Q: What is the target, and where does the binder sit?

A: It is a relaxase/mobilization nuclease domain-containing protein from Eubacteriales, possibly a single domain of it. The binder, a nanobody, starts against a helical surface of aromatic and acidic residues, a nearby loop and the target's N-terminus. All structures and outcomes here are computed, not measured, and come from comparing predicted interfaces.

Q: Here is the target: MAVNKTINKRTNTHGAMRNCIEYVLRQDKTSELLTYVTGPYCHNEINYDLVYRTFLEEKKMWNKDTGRMYAHNIISWHKDEQITPEQAFEFGKEFAENWFSGFQTLVAVHKDKDHIHCHLVTNSVSYEDGRK

And the starting nanobody: EVQLVESGGGLVQAGGSLRLSCAASGFTSSDAFYTWYRQAPGKEREWVAAISSRGRTMYADSVKGRFTISRDNSKNTVYLQMNSLKPEDTAVYYCNVFIPAEGGGIEDYWGQGTQVTVSS

This is the structural model for those sequences.
Amino acid sequence: MAVNKTINKRTNTHGAMRNCIEYVLRQDKTSELLTYVTGPYCHNEINYDLVYRTFLEEKKMWNKDTGRMYAHNIISWHKDEQITPEQAFEFGKEFAENWFSGFQTLVAVHKDKDHIHCHLVTNSVSYEDGRK
Amino acid sequence: EVQLVESGGGLVQAGGSLRLSCAASGFTSSDAFYTWYRQAPGKEREWVAAISSRGRTMYADSVKGRFTISRDNSKNTVYLQMNSLKPEDTAVYYCNVFIPAEGGGIEDYWGQGTQVTVSS
């Protein structure tokens, strides 16, 4: 069953954002073909340092580098739900465009023995107009 | 109050068709991200199809080419057209919607389900 989980924002710092991005992009949990950053992303590869820097530059560009740094949502399916990792990935990209339009979102699919997880890590500052 | 009410289930012969409806209320439908799930007895609930606010659709491999999800925002309703039904499609079908929550999160809501039974 798909379950959306939003992570607590009260400990939402630059370090927490970096650690979240690093966790979501761990190579032992993801396929390199199942990671994506929505919105503008000017690099040829996706790794945690480049994604983190991209999020920081957006905050600096709009001078909004305080308060909540990111949002972390997780959508999970049991393997028996007839969804493939590739379909979960497409679902995650559409989900981000639906709810996080105008904000860069890192989309990454993890799979474990029994579940497929789609992680969505969204910047708190919009690349379109700097809104939060 | 957000409510989802499914309808259109029933008993049908293999190879037949049914159209499920999910009537939604209590929120602005044009932003909604709708999903159909189903659950057969003794099994995990499984994803069937989704439709985004922009009208993009996705389907589980087991139903692709046979089922069509659609939406009518003027009626706050999402549909699942099910063709070429098979006994393995027998399940309770659930409508699900994802809605923004205050504070930046997303909440999901479920309907009560409608029974679909496909006899051989």

Numbering runs sequentially along each chain, without an antibody scheme. What does the binder substitution Phe33→Thr do?

A: Phe33, in CDR1, rests against target Phe91, Glu94, Phe95 and Asn98. The substitution is predicted to weaken binding, so the start remains the incumbent, the best design so far. No reliable pose emerges, but threonine is probably too small and polar to cover that aromatic patch.

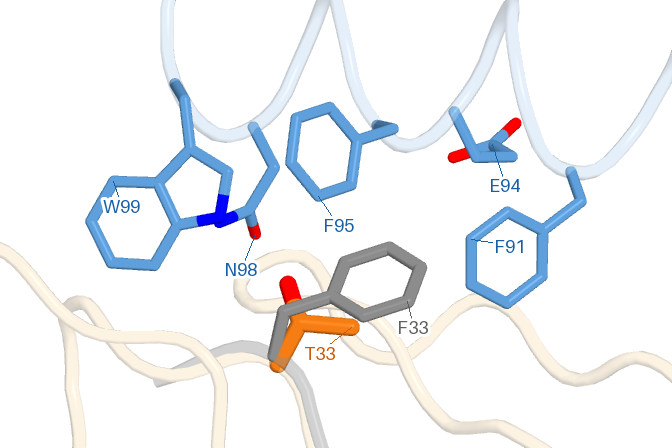
Phe33→Thr overlaid on the earlier pose near target Phe91 and Phe95, with the old side chain gray, the new orange and target residues blue. Here and below, any dashes link polar atoms that lie close in one sampled model; a bond that most other predictions lack is treated as absent in the text.

Q: What about Arg56→Asn in CDR2?

A: Arg56 forms a salt bridge with target Glu94. Predicted binding is essentially unchanged, and the incumbent stays. Asparagine hydrogen-bonds to the same glutamate, which may compensate for the lost charge pair.

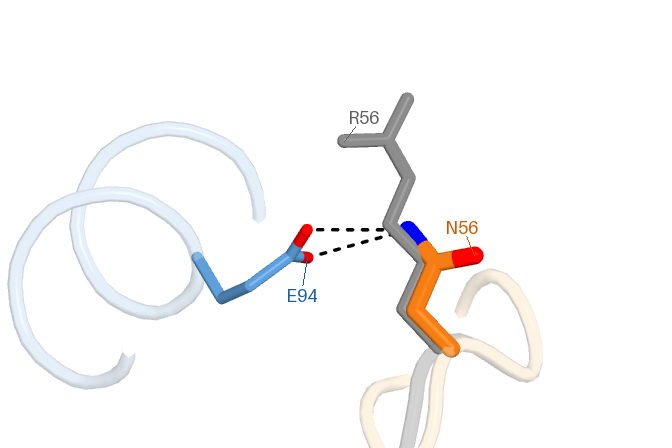
Arg56→Asn beside target Glu94.

Q: And Arg54→Gly, in the same loop?

A: Arg54 pairs with target Glu94 and lies against Glu97. This design scores below the incumbent. Its placement is uncertain; losing a long polar side chain, or loosening the loop with glycine, could be responsible.

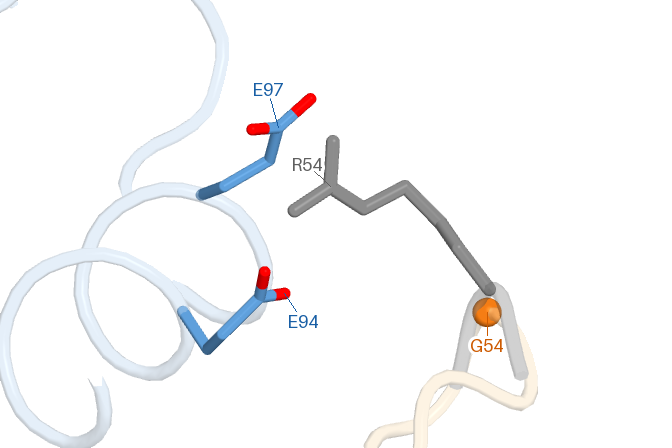
Arg54→Gly near target Glu94 and Glu97.

Q: What happens with Asp31→Lys in CDR1?

A: Asp31 touches target Trp99, and its backbone hydrogen-bonds to Asn98. Predicted binding is improved, making this the incumbent. The pose shifts, and Lys31 lies against both residues, adding hydrogen bonds to Trp99 and the Asn98 backbone. Its reach probably helps, and a positive charge may suit this acidic helix.

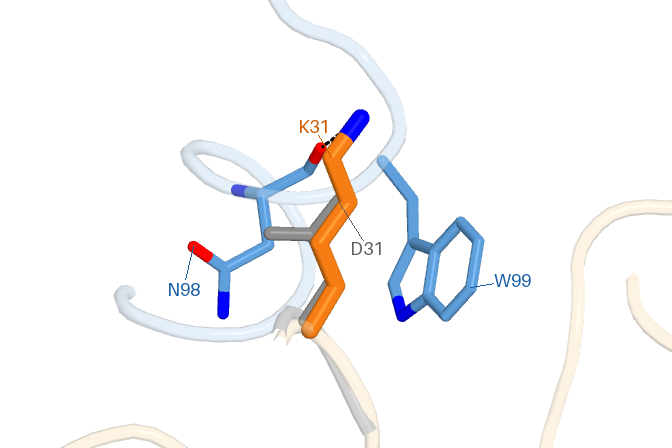
Asp31→Lys by target Asn98 and Trp99, with the old binder overlaid on the new pose.

Q: With Lys31 in place, how does Phe33→Met fare?

A: Phe33 now contacts target Phe91. The modelled interaction gets much weaker, and the substitution is dropped. There is no dependable pose to inspect, but flexible methionine may be a poor replacement for a rigid ring in this setting.

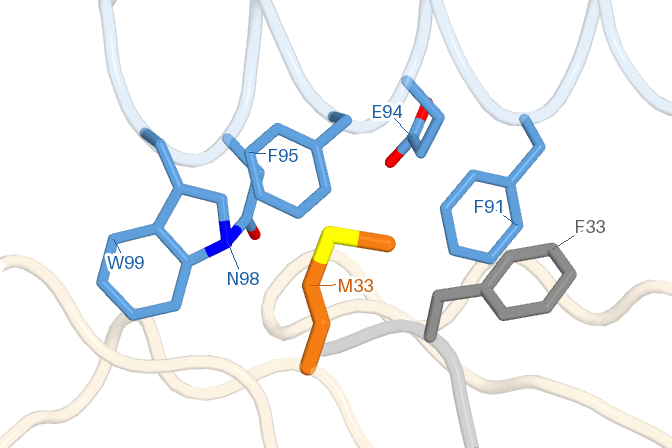
Phe33→Met near target Phe91, Glu94 and Phe95.

Q: What about Phe33→Met together with Gly104→Leu in CDR3?

A: Phe33 meets target Phe91, while Gly104 offers only a backbone hydrogen bond to target Asn73. The pair scores above the incumbent, and both are carried forward. Met33 contacts target Phe91, Glu94 and Phe95. Leu104 keeps the backbone bond and nestles among target Ala71, Phe100, Phe103 and Thr122. Since Met33 alone scores far lower, the gain points to leucine, probably through filling a largely hydrophobic pocket that glycine leaves empty.

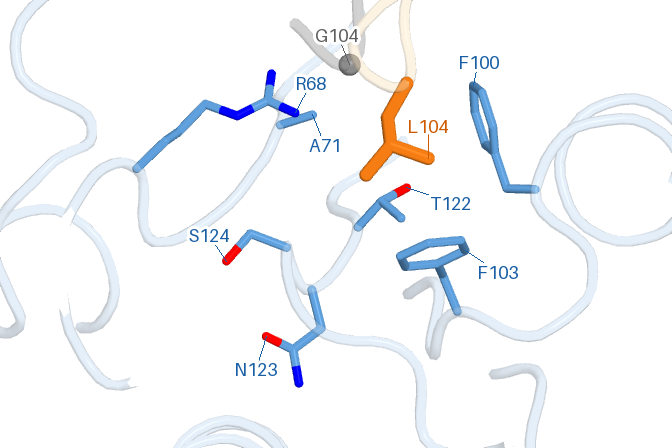
Gly104→Leu among target Ala71, Phe100, Phe103 and Thr122.

Q: What does Phe98→Glu do in CDR3?

A: The binder's Phe98 sits against target Ile75, Phe95 and Trp99. Predicted binding is sharply reduced. The complex cannot be modelled with confidence, but burying a carboxylate among those hydrophobic groups would likely be costly.

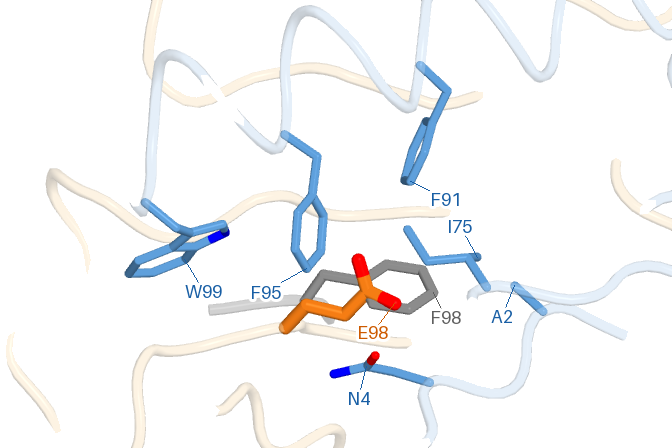
Phe98→Glu near target Ile75, Phe95 and Trp99.

Q: And Ile106→Leu, also in CDR3?

A: Ile106 makes backbone hydrogen bonds to target Asn4 and Asn73, and touches both, along with Phe95, Trp99 and Phe100. The design scores below the incumbent. Leucine keeps the bonds and reaches target Ile75, but loses Trp99 and Phe100, suggesting that isoleucine's branching fits the aromatic cluster better.

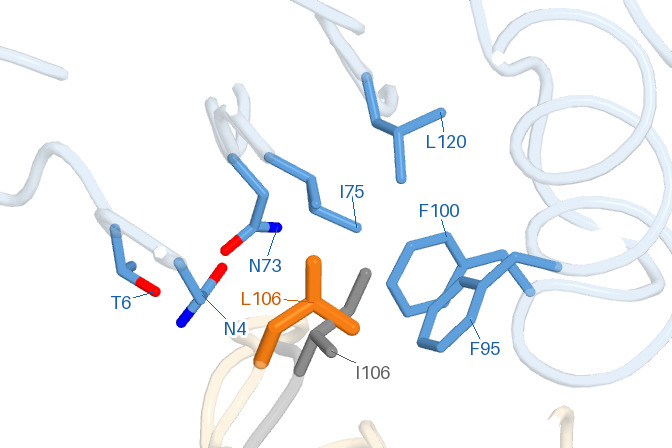
Ile106→Leu near target Asn4, Asn73, Ile75 and Phe95.

Q: How does Arg54→Lys compare?

A: In the incumbent, Arg54 forms a salt bridge with target Glu94. The two designs score about level, so arginine stays. Lysine hydrogen-bonds to target Asn98 instead. Taken with the glycine design, this suggests that a long, positive side chain matters more than that particular bridge.

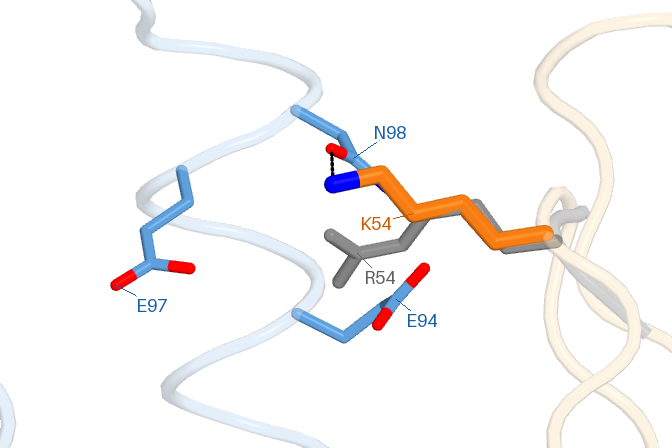
Arg54→Lys near target Glu94, Glu97 and Asn98.

Q: What about Thr35→Asn in CDR1?

A: Thr35 only grazes target Phe91. Predicted binding hardly moves, and threonine is retained. Asparagine finds no lasting contact, so there seems to be little to lose at this position.

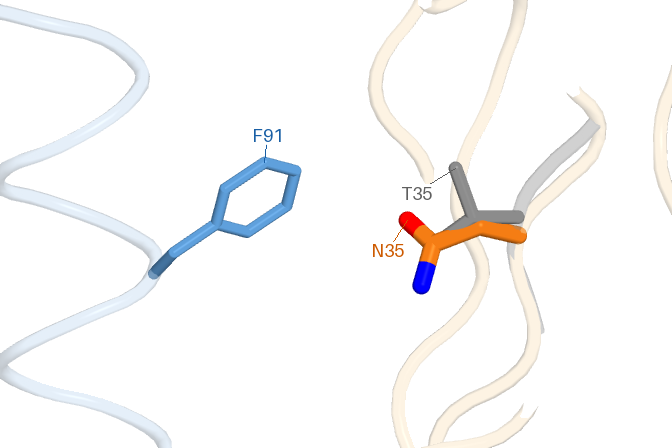
Thr35→Asn beside target Phe91.

Q: And Ile106→Phe?

A: Ile106 links target Asn4 and Asn73 with the aromatic cluster. The modelled interaction gets weaker. Phenylalanine touches target Asn4, Asn73, Ile75 and Trp99, but loses Phe95 and Phe100, and the original backbone bonds give way to one with Thr6. The larger ring probably displaces the loop.

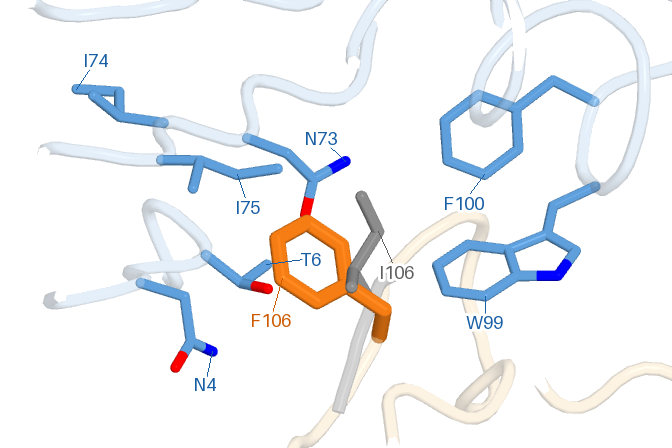
Ile106→Phe near target Asn4, Thr6, Asn73 and Trp99.

Q: What does Met58→Thr do in CDR2?

A: Met58 lies across target Gln87 and Phe91. This substitution is predicted to weaken binding. Threonine merely brushes Phe91 and is probably too short to cover the helix surface.

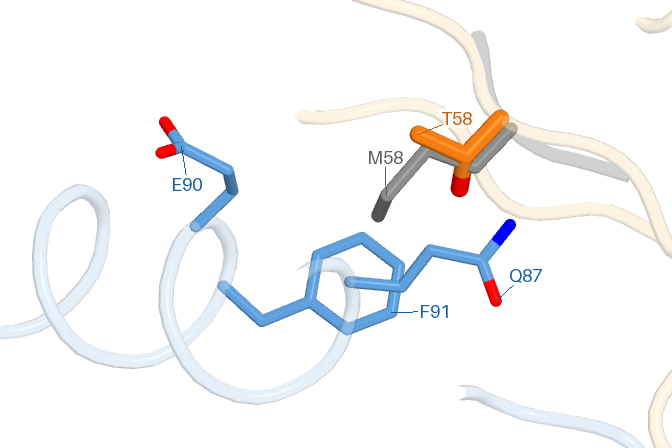
Met58→Thr near target Gln87, Glu90 and Phe91.

Q: And Met58→Leu?

A: The starting point is again methionine against target Gln87 and Phe91. The design scores far below the incumbent. Leucine touches both residues too, so local contacts do not explain the drop. Elsewhere, binder Arg54 loses its bridge to target Glu94 and binder Phe98 leaves target Phe95, so a branched side chain may seat the nanobody differently.

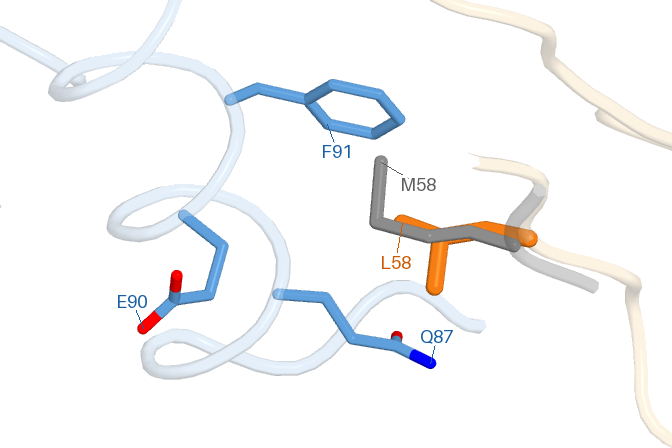
Met58→Leu near target Gln87, Glu90 and Phe91.

Q: What happens with Phe98→Leu plus Asp108→Glu, both in CDR3?

A: Phe98 contacts target Ile75, Phe95 and Trp99, while Asp108 just skims target Asn4. Predicted binding is reduced. Leu98 retains only Phe95, and Glu108 reaches target Ala2. Thinner hydrophobic coverage is a plausible cause, though the two effects cannot be separated.

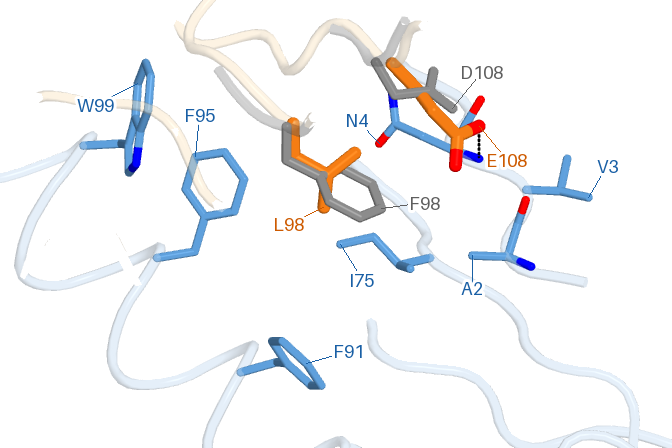
Phe98→Leu and Asp108→Glu near target Ala2, Asn4, Ile75, Phe95 and Trp99.

Q: How about Pro100→Leu in that loop?

A: The binder's Pro100 leans on target Trp99. The modelled interaction gets weaker. Leucine touches both target Trp99 and Phe100, but binder Lys31 and Ser53 lose hydrogen bonds to the helix. Proline may hold CDR3 in a shape worth more than the added contact.

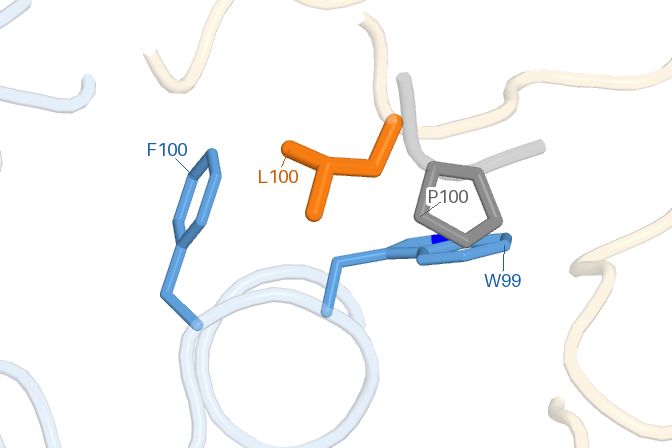
Pro100→Leu beside target Trp99 and Phe100.

Q: What does Thr57→Ile do in CDR2?

A: Thr57 has no persistent contact with the target. The substitution is predicted to strengthen binding greatly, and this design becomes the incumbent. Ile57 makes no steady contact either. Elsewhere, binder Thr35 settles against target Phe91 and binder Glu46 against target Glu81 and Gln82, while some other contacts disappear. Isoleucine might stabilize the local strand, but the contacts do not clearly explain so large a gain.

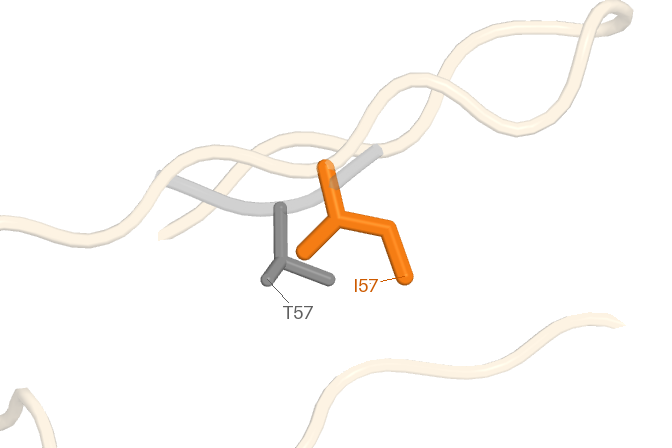
Thr57→Ile, with no target residue close enough to draw.

Q: And Met33→Leu combined with Phe98→Leu?

A: Met33 touches target Phe91 and Phe95, and Phe98 touches target Ile75, Phe95 and Trp99. Predicted binding is greatly reduced. The leucines keep those partners, and Leu33 adds Trp99, although the binder's Thr35 and Ser52 lose packing against the helix. A poorer fit is possible, but neither substitution can be blamed alone.

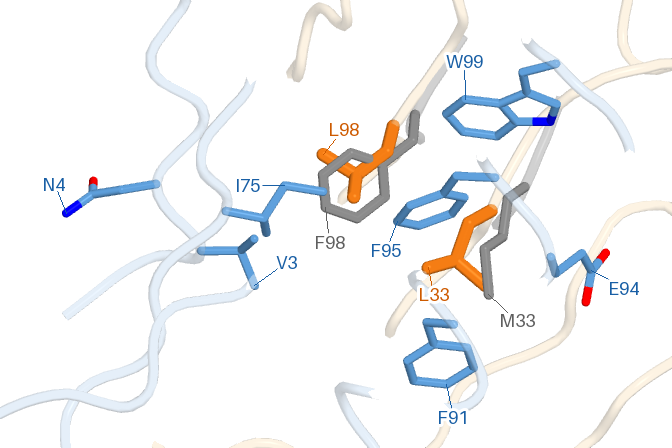
Met33→Leu and Phe98→Leu near target Ile75, Phe91, Phe95 and Trp99.

Q: Which design comes out best overall?

A: The one carrying Asp31→Lys, Phe33→Met, Thr57→Ile and Gly104→Leu. It scores far above the start, and its interface is confidently predicted.

Its sequence is: EVQLVESGGGLVQAGGSLRLSCAASGFTSSKAMYTWYRQAPGKEREWVAAISSRGRIMYADSVKGRFTISRDNSKNTVYLQMNSLKPEDTAVYYCNVFIPAEGLGIEDYWGQGTQVTVSS

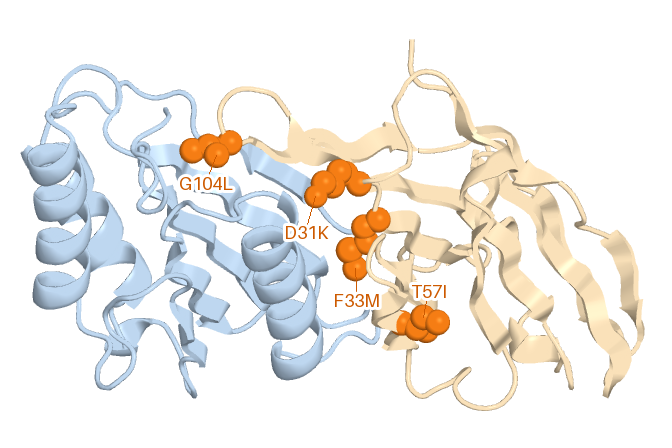
The final complex, with the target pale blue, the binder pale orange and side chains that differ from the start as orange spheres.

Q: So what does this target want from a binder?

A: The predictions favor a closely fitted hydrophobic centre. In CDR3, that means Leu104 in the pocket by target Phe100 and Phe103, an aromatic residue at 98 against target Ile75, Phe95 and Trp99, proline at 100, and Ile106 with its backbone bonded to target Asn4 and Asn73. Methionines at binder positions 33 and 58 cover target Phe91, though Met33 is favored only alongside Leu104.

Around that centre, they favor long, positive side chains: Lys31 by target Asn98 and Trp99, and arginine or lysine at 54 along the acidic helix. Binder position 56 tolerates asparagine, and isoleucine at 57 appears to help indirectly. The framework's Trp47, never varied, pairs its backbone with target Glu81.

They disfavor a negative charge at binder position 98, threonine at 33, glycine at 54, branched replacements for Met58, and leucine at 100. Ile106 resists both leucine and phenylalanine, so shape appears to matter here as well as hydrophobicity.